# Substitutions in a minibinder against bacterial enamine deaminase RidA

The target was the bacterial enamine deaminase RidA.

Target sequence: MSNFRTVVPEAMKTNYDVFHFAPATVIDNRVYASGQIGIGPDGKSPENLDEQFTLAFESVGLVLKEADATFDDIVEMTTFHIGLGSHIQEFISVKDRYVKEPYPAWTAVGTTELAIPGAVVEIKVIAHI

Starting binder sequence: RDLYVLDEDGRRYDFSLDDFDDRGFLEVEIDGFFVYIYYDPDKDEAIAYLLNRDTDKFRAYLE

Every structure and outcome reported here was computed, and none was measured in an assay.

## 1. Positions 25 and 54

With tryptophan in place of Phe25 and phenylalanine in place of Asp54, predicted binding was weaker than for the starting binder, which remained the template (the best design so far). Phe25 had rested against target Val18 and Phe19, while Asp54 had formed a backbone hydrogen bond with target Ala11. The variant could not be placed reliably, so its contacts were unknown.

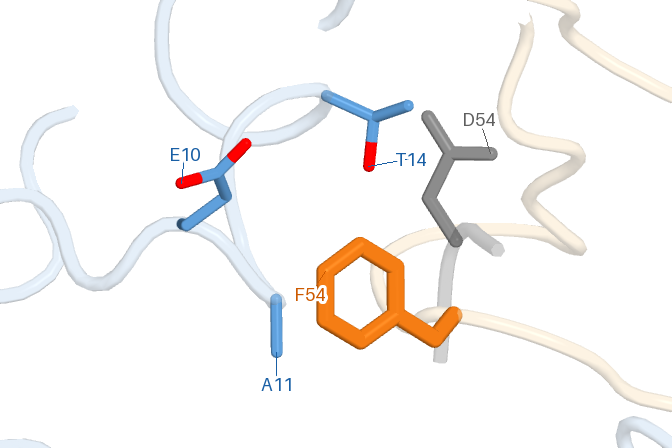
Phenylalanine in place of Asp54, with the old side chain in gray, the new one in orange, and target Glu10, Ala11 and Thr14 in blue. Throughout, dashed lines are the polar contacts of just the one model drawn; the discussion ignores those that don't recur across predictions.

## 2. Positions 52 and 53

Alanine in place of Asn52 and tyrosine in place of Arg53 were computed to be strongly unfavorable. In the template, Asn52 hydrogen-bonded to target Asn15, and Arg53 lay along target Ile39, Gly40 and Pro41, bonding to the Ile39 backbone. No dependable pose emerged, although the loss of these polar loop side chains was a plausible cause.

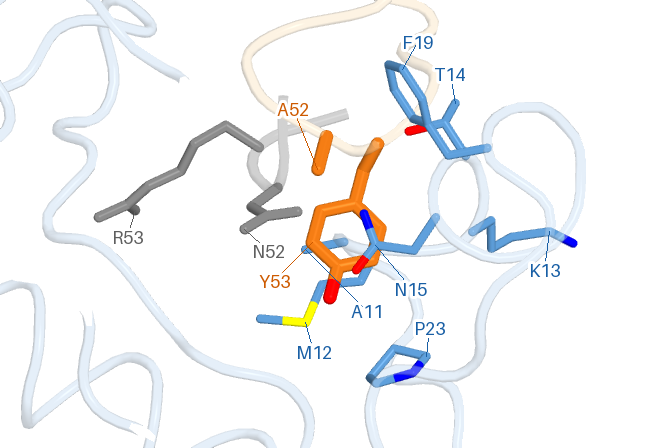
Alanine in place of Asn52 and tyrosine in place of Arg53, overlaid on the template's pose with target Ala11, Met12 and Asn15.

## 3. Positions 25 and 54

The design with isoleucine in place of Phe25 and valine in place of Asp54 greatly underperformed in silico. The substitutions affected the residues facing target Val18, Phe19 and Ala11. The binder's position was uncertain, and the loss could not be assigned to either change.

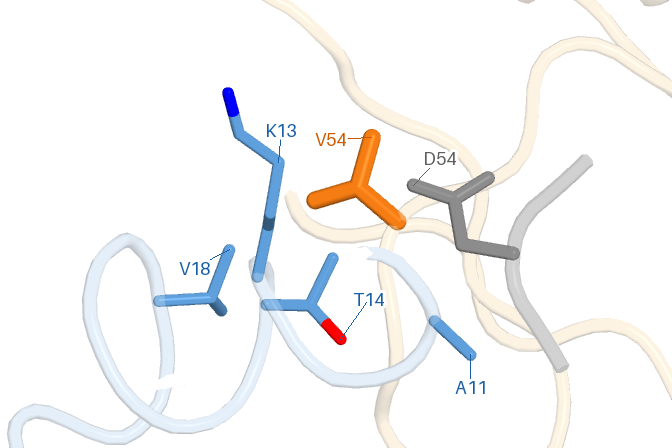
Valine in place of Asp54, overlaid on the template's pose with target Ala11, Lys13, Thr14 and Val18.

## 4. Positions 50 and 52

Tyrosine in place of Leu50 and arginine in place of Asn52 made predicted binding much weaker. Leu50 had only grazed target Pro41, whereas Asn52 had contacted target Met12, Asn15 and Ile39. A long, charged arginine may have fitted poorly in the space of a small amide, but there was no reliable pose to confirm this.

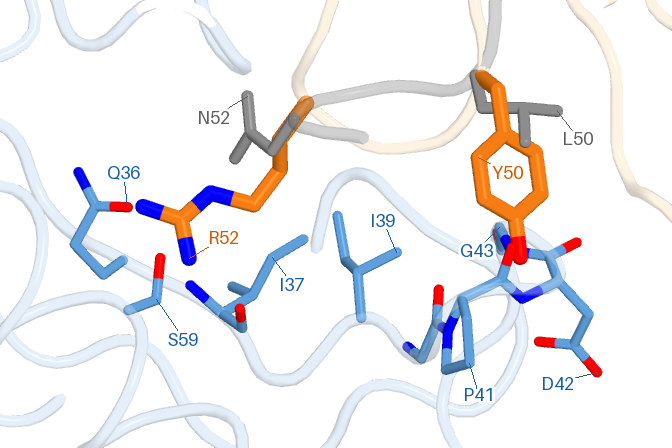
Tyrosine in place of Leu50 and arginine in place of Asn52, overlaid on the template's pose with target Ile39, Pro41 and Asp42.

## 5. Positions 33 and 53

With histidine in place of Phe33 and tryptophan in place of Arg53, the design fell far below the template in silico. Both original residues had touched the same target loop, Phe33 at Asp42 and Arg53 from Ile39 to Pro41. The new pose was again uncertain. Taken with design 2, the result suggested that position 53 might accommodate a rigid ring poorly.

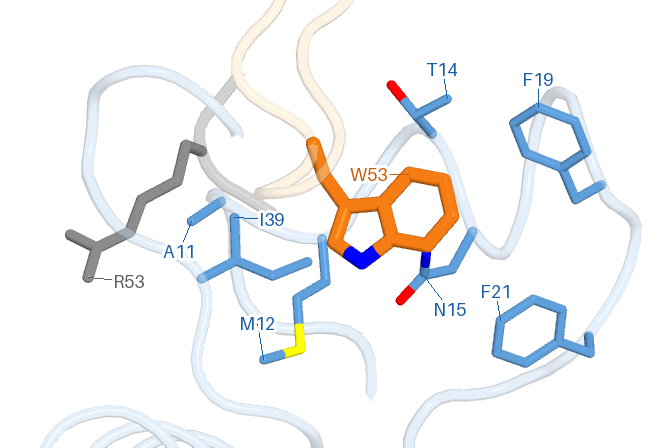
Tryptophan in place of Arg53, shown with target Ala11, Met12, Asn15 and Ile39.

## 6. Positions 34 and 49

Leucine in place of Phe34 and phenylalanine in place of Tyr49 gave stronger predicted binding, and both entered the template. Phe49 kept the contacts with target Thr14 and Phe19 and added Val18, so removing the hydroxyl may have suited this largely nonpolar helix face. Leu34 retained the backbone hydrogen bond to target Asp42 but lost Pro117, and some packing on target Ile39 and Ile116 disappeared elsewhere.

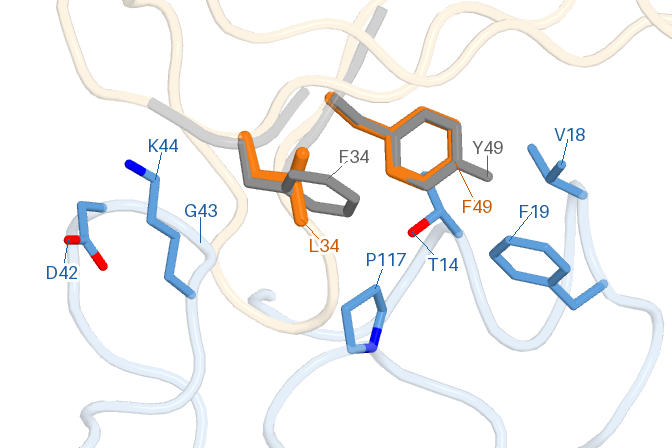
Leucine in place of Phe34 and phenylalanine in place of Tyr49, with target Val18, Phe19, Asp42 and Pro117.

## 7. Positions 32 and 53

Histidine in place of Gly32 and methionine in place of Arg53 left predicted binding about the same and were not retained. His32 preserved the backbone hydrogen bond to target Lys44. Met53 lost arginine's bond to the target Ile39 backbone but still lay along Ile39, Gly40 and Pro41, suggesting that a long, flexible chain mattered more here than charge.

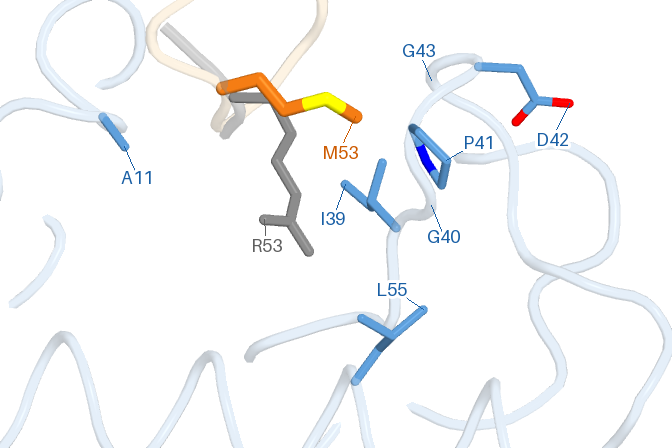
Methionine in place of Arg53, with target Ala11, Ile39, Gly40 and Pro41.

## 8. Positions 25 and 32

The design with isoleucine in place of Phe25 and tryptophan in place of Gly32 outperformed the template in silico and replaced it. Ile25 met target Val18 and Phe19 as phenylalanine had, and Trp32 kept the backbone bond to target Lys44. Binder Tyr36 gained contact with target Phe19, while binder Arg53 lost its packing against target Ile39. The smaller isoleucine may have let the sheet settle against the target helix, although its effect was not isolated.

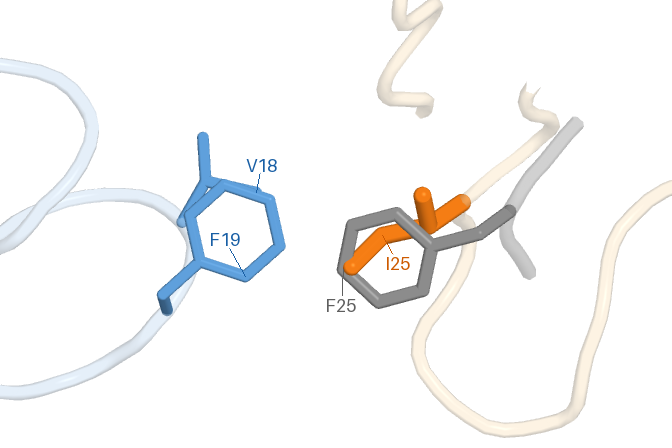
Isoleucine in place of Phe25, with target Val18 and Phe19.

## 9. Positions 34 and 51

Serine in place of Leu34 and proline in place of Leu51 were computed to be highly unfavorable. Ser34 kept the backbone bond to target Asp42, but Pro51 exchanged target Ile39 and Ile116 for Gly43. Binder Asn52 also lost target Met12, and binder Arg53 its bond to target Ile39. Proline's constrained backbone may have reshaped this binder loop.

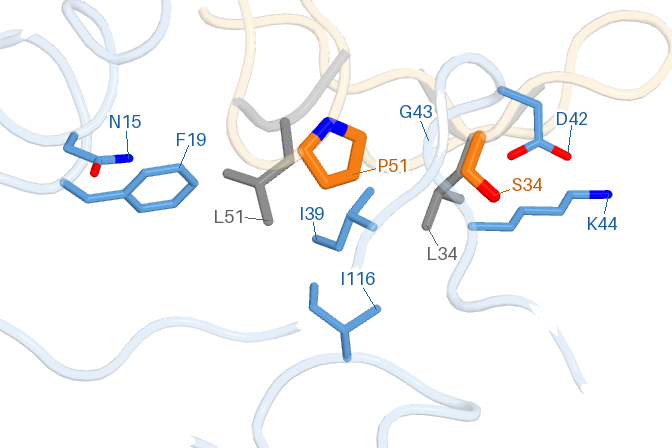
Serine in place of Leu34 and proline in place of Leu51, with target Ile39, Asp42, Gly43 and Ile116.

## 10. Positions 29 and 41

Aspartate in place of Glu29 and arginine in place of the binder's Pro41 were roughly neutral in silico, so the template stood. Although shorter, Asp29 still formed the salt bridge with target Lys44. Binder position 41 made no lasting contact with the target as either residue.

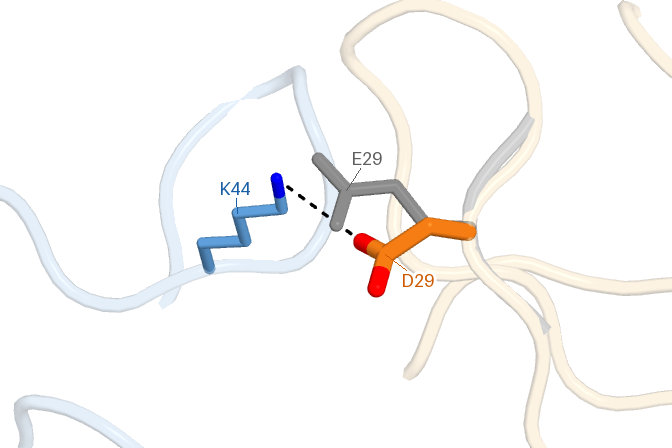
Aspartate in place of Glu29, with target Lys44.

## 11. Positions 34 and 49

With methionine in place of Leu34 and tyrosine in place of Phe49, predicted binding was far weaker. Met34 reproduced leucine's contacts, whereas Tyr49 lost target Val18 and binder Tyr36 lost target Phe19. This mirrored design 6 and supported the inference that a hydroxyl at position 49 disturbed nonpolar packing, though position 34 changed in both designs.

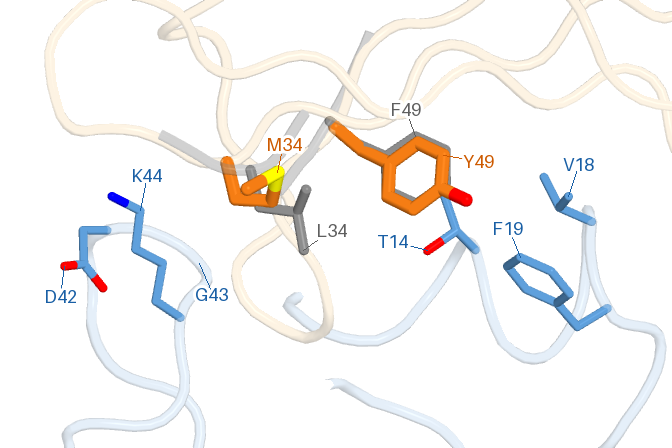
Methionine in place of Leu34 and tyrosine in place of Phe49, with target Thr14, Val18, Phe19 and Lys44.

## 12. Positions 34 and 51

Tyrosine in place of Leu34 and phenylalanine in place of Leu51 made little difference to predicted binding, and neither was kept. Tyr34 extended to target Pro117, and Phe51 added target Phe19 to its contacts with Ile39 and Ile116. The larger rings were accommodated, but their broader contact brought no computed advantage.

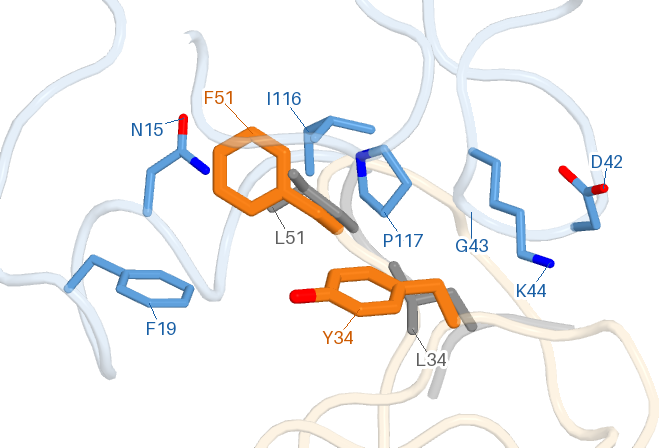
Tyrosine in place of Leu34 and phenylalanine in place of Leu51, with target Phe19, Ile116 and Pro117.

## 13. Positions 29 and 33

The design carrying histidine in place of Glu29 and valine in place of Phe33 underperformed in silico. Val33 still leaned on target Asp42, but His29 merely brushed target Lys44, and the salt bridge was gone. Since aspartate had been tolerated, the missing negative charge was the likelier cause.

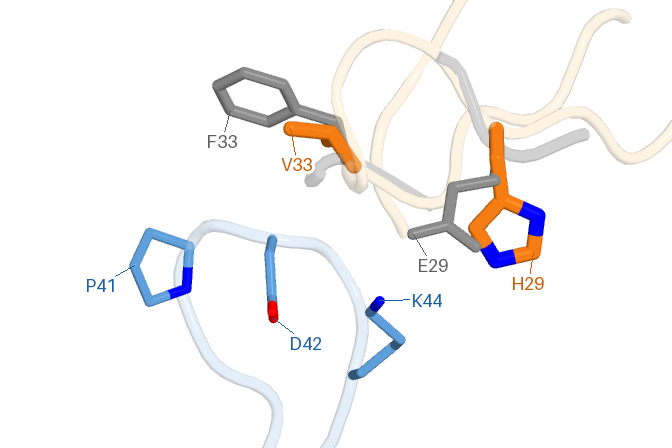
Histidine in place of Glu29 and valine in place of Phe33, with target Pro41, Asp42 and Lys44.

## 14. Positions 34 and 46

Asparagine in place of Leu34 and valine in place of Ala46 were computed to be about neutral and were not carried forward. Position 46 had no steady target contact before or after. Asn34 kept the bond to target Asp42 and touched Gly43 and Lys44. A polar side chain was probably tolerated because that bond joined main-chain atoms.

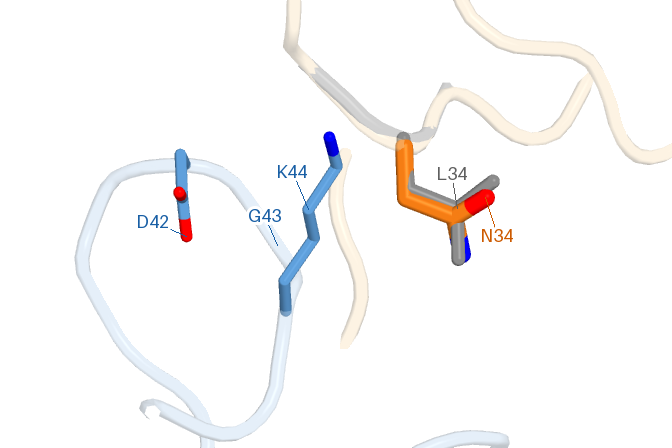
Asparagine in place of Leu34, with target Asp42, Gly43 and Lys44.

## 15. Positions 38 and 47

Leucine in place of Tyr38 and tryptophan in place of Ile47 sharply weakened predicted binding. Leu38 still reached target Val18, but Trp47 lacked even isoleucine's light contact with target Thr14 and Val18, and binder Ile25 lost target Phe19. The altered side-chain sizes may have spoiled the fit between the binder sheet and the target helix.

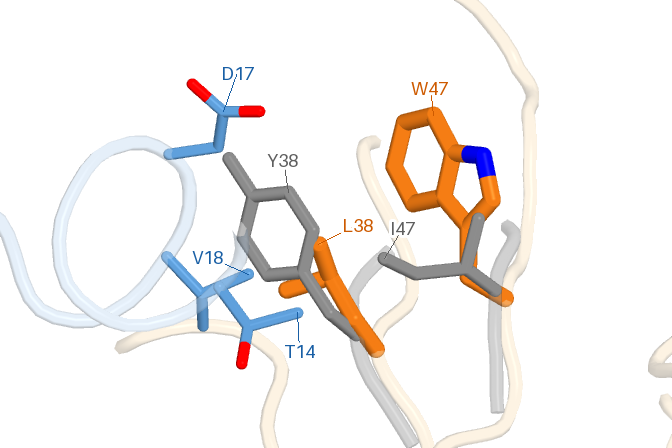
Leucine in place of Tyr38 and tryptophan in place of Ile47, with target Thr14, Asp17 and Val18.

## 16. Positions 32 and 34

Glycine in place of Trp32 and phenylalanine in place of Leu34, both returns to starting residues, were computed to be favorable and entered the template. Gly32 kept the backbone bond to target Lys44. Phe34 added target Gly43, Ile116 and Pro117 to leucine's contacts, and binder Tyr36, Leu51 and Asn52 gained target Ile116, Phe19 and Ile39, respectively. The ring plausibly helped by bridging two target loops, which would mean that design 6 improved despite losing it.

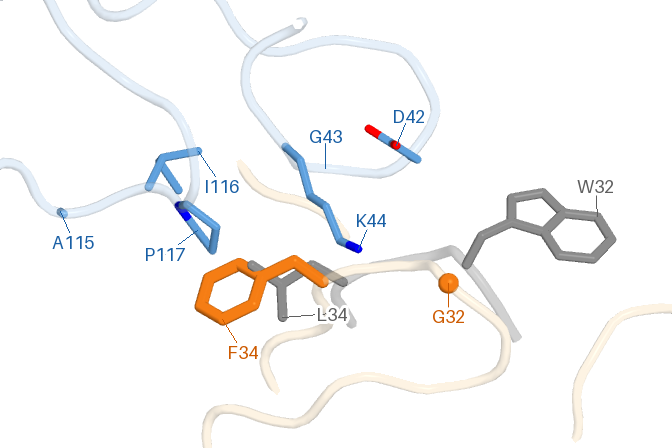
Glycine in place of Trp32 and phenylalanine in place of Leu34, with target Asp42, Lys44, Ile116 and Pro117.

## 17. Positions 33 and 57

With histidine in place of Phe33 and tyrosine in place of Lys57, predicted binding was essentially unchanged, and the template was kept. His33 rested on target Asp42 as phenylalanine had, and position 57 made no persistent contact. This tolerance pointed to Trp53 as the more probable problem in design 5.

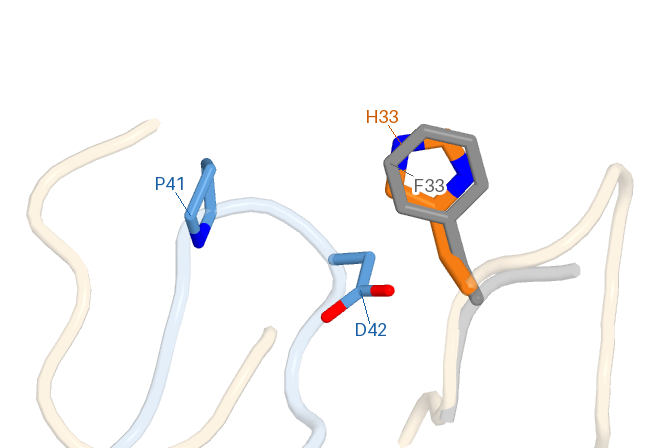
Histidine in place of Phe33, with target Pro41 and Asp42.

## 18. Positions 34 and 50

Tyrosine in place of Phe34 and asparagine in place of Leu50 underperformed by a wide margin in silico. Asn50 traded leucine's packing on target Asp42 for contact with Gly43 and a hydrogen bond to the target Pro41 backbone. Binder residues 34, 36 and 51 all lost target Ile116, and Leu51 also lost target Phe19. New polar contacts apparently did not compensate for this hydrophobic packing.

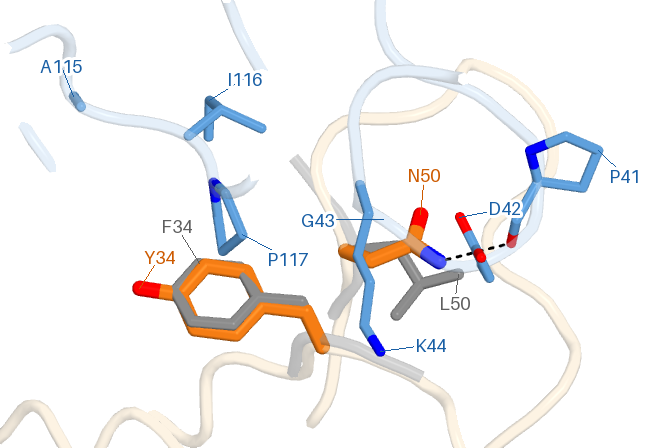
Tyrosine in place of Phe34 and asparagine in place of Leu50, with target Pro41, Asp42, Gly43 and Ile116.

## 19. Positions 25 and 34

Phenylalanine in place of Ile25 and tyrosine in place of Phe34 gave weaker predicted binding. Phe25 kept target Val18 and Phe19, but Tyr34 again lost target Ile116, and binder Asp54 came close to the like-charged target Glu10. The result was consistent with a preference for isoleucine at 25, for phenylalanine at 34, or for both.

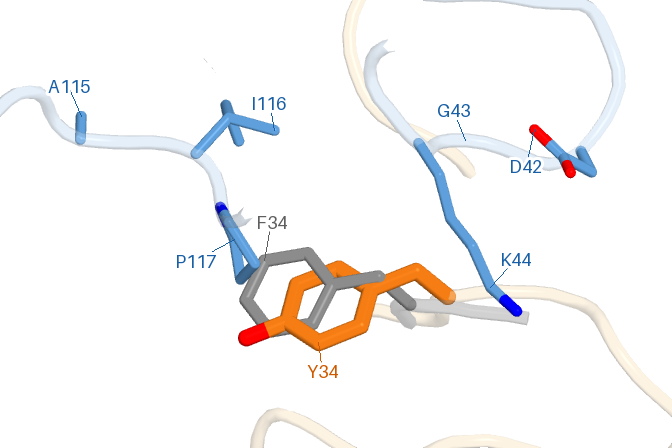
Tyrosine in place of Phe34, with target Asp42, Lys44, Ile116 and Pro117.

## The final design and the target's preferences

Design 16 ranked best overall, with a confidently modelled interface and far stronger predicted binding than the starting binder. It differed from the start only by isoleucine in place of Phe25 and phenylalanine in place of Tyr49.

Final binder sequence: RDLYVLDEDGRRYDFSLDDFDDRGILEVEIDGFFVYIYYDPDKDEAIAFLLNRDTDKFRAYLE

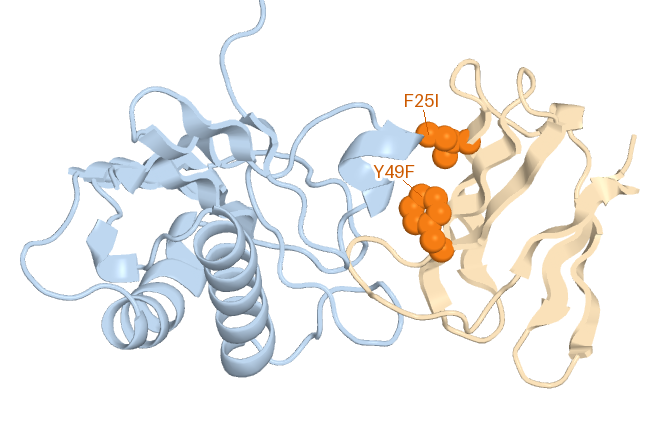
The final complex, with the target in pale blue, the binder in pale orange, and the side chains that differ from the start as orange spheres.

Because substitutions came in pairs, preferences at single positions remained inferences. The predictions favored a largely nonpolar binder sheet over target Val18 and Phe19, formed by Ile25, Phe49 and the rings of Tyr36 and Tyr38. They also favored phenylalanine at binder position 34, bonded through its backbone to target Asp42 and reaching Ile116 and Pro117, and an acidic residue at 29 opposite target Lys44. In the binder loop, they favored leucine at 50, leucine or phenylalanine at 51 against target Ile39 and Ile116, asparagine at 52 beside target Asn15, and a long, flexible side chain at 53. Binder positions 32 and 33 appeared more permissive.

The predictions argued against a hydroxyl on the ring at 49, loss of the negative charge at 29, asparagine at 50, proline at 51, alanine or arginine at 52, large rings at 53, and leucine at 38 combined with tryptophan at 47. At 34, designs with tyrosine matched a leucine template but fell short of a phenylalanine one, so the favored side chain there was an unsubstituted ring able to reach target Ile116.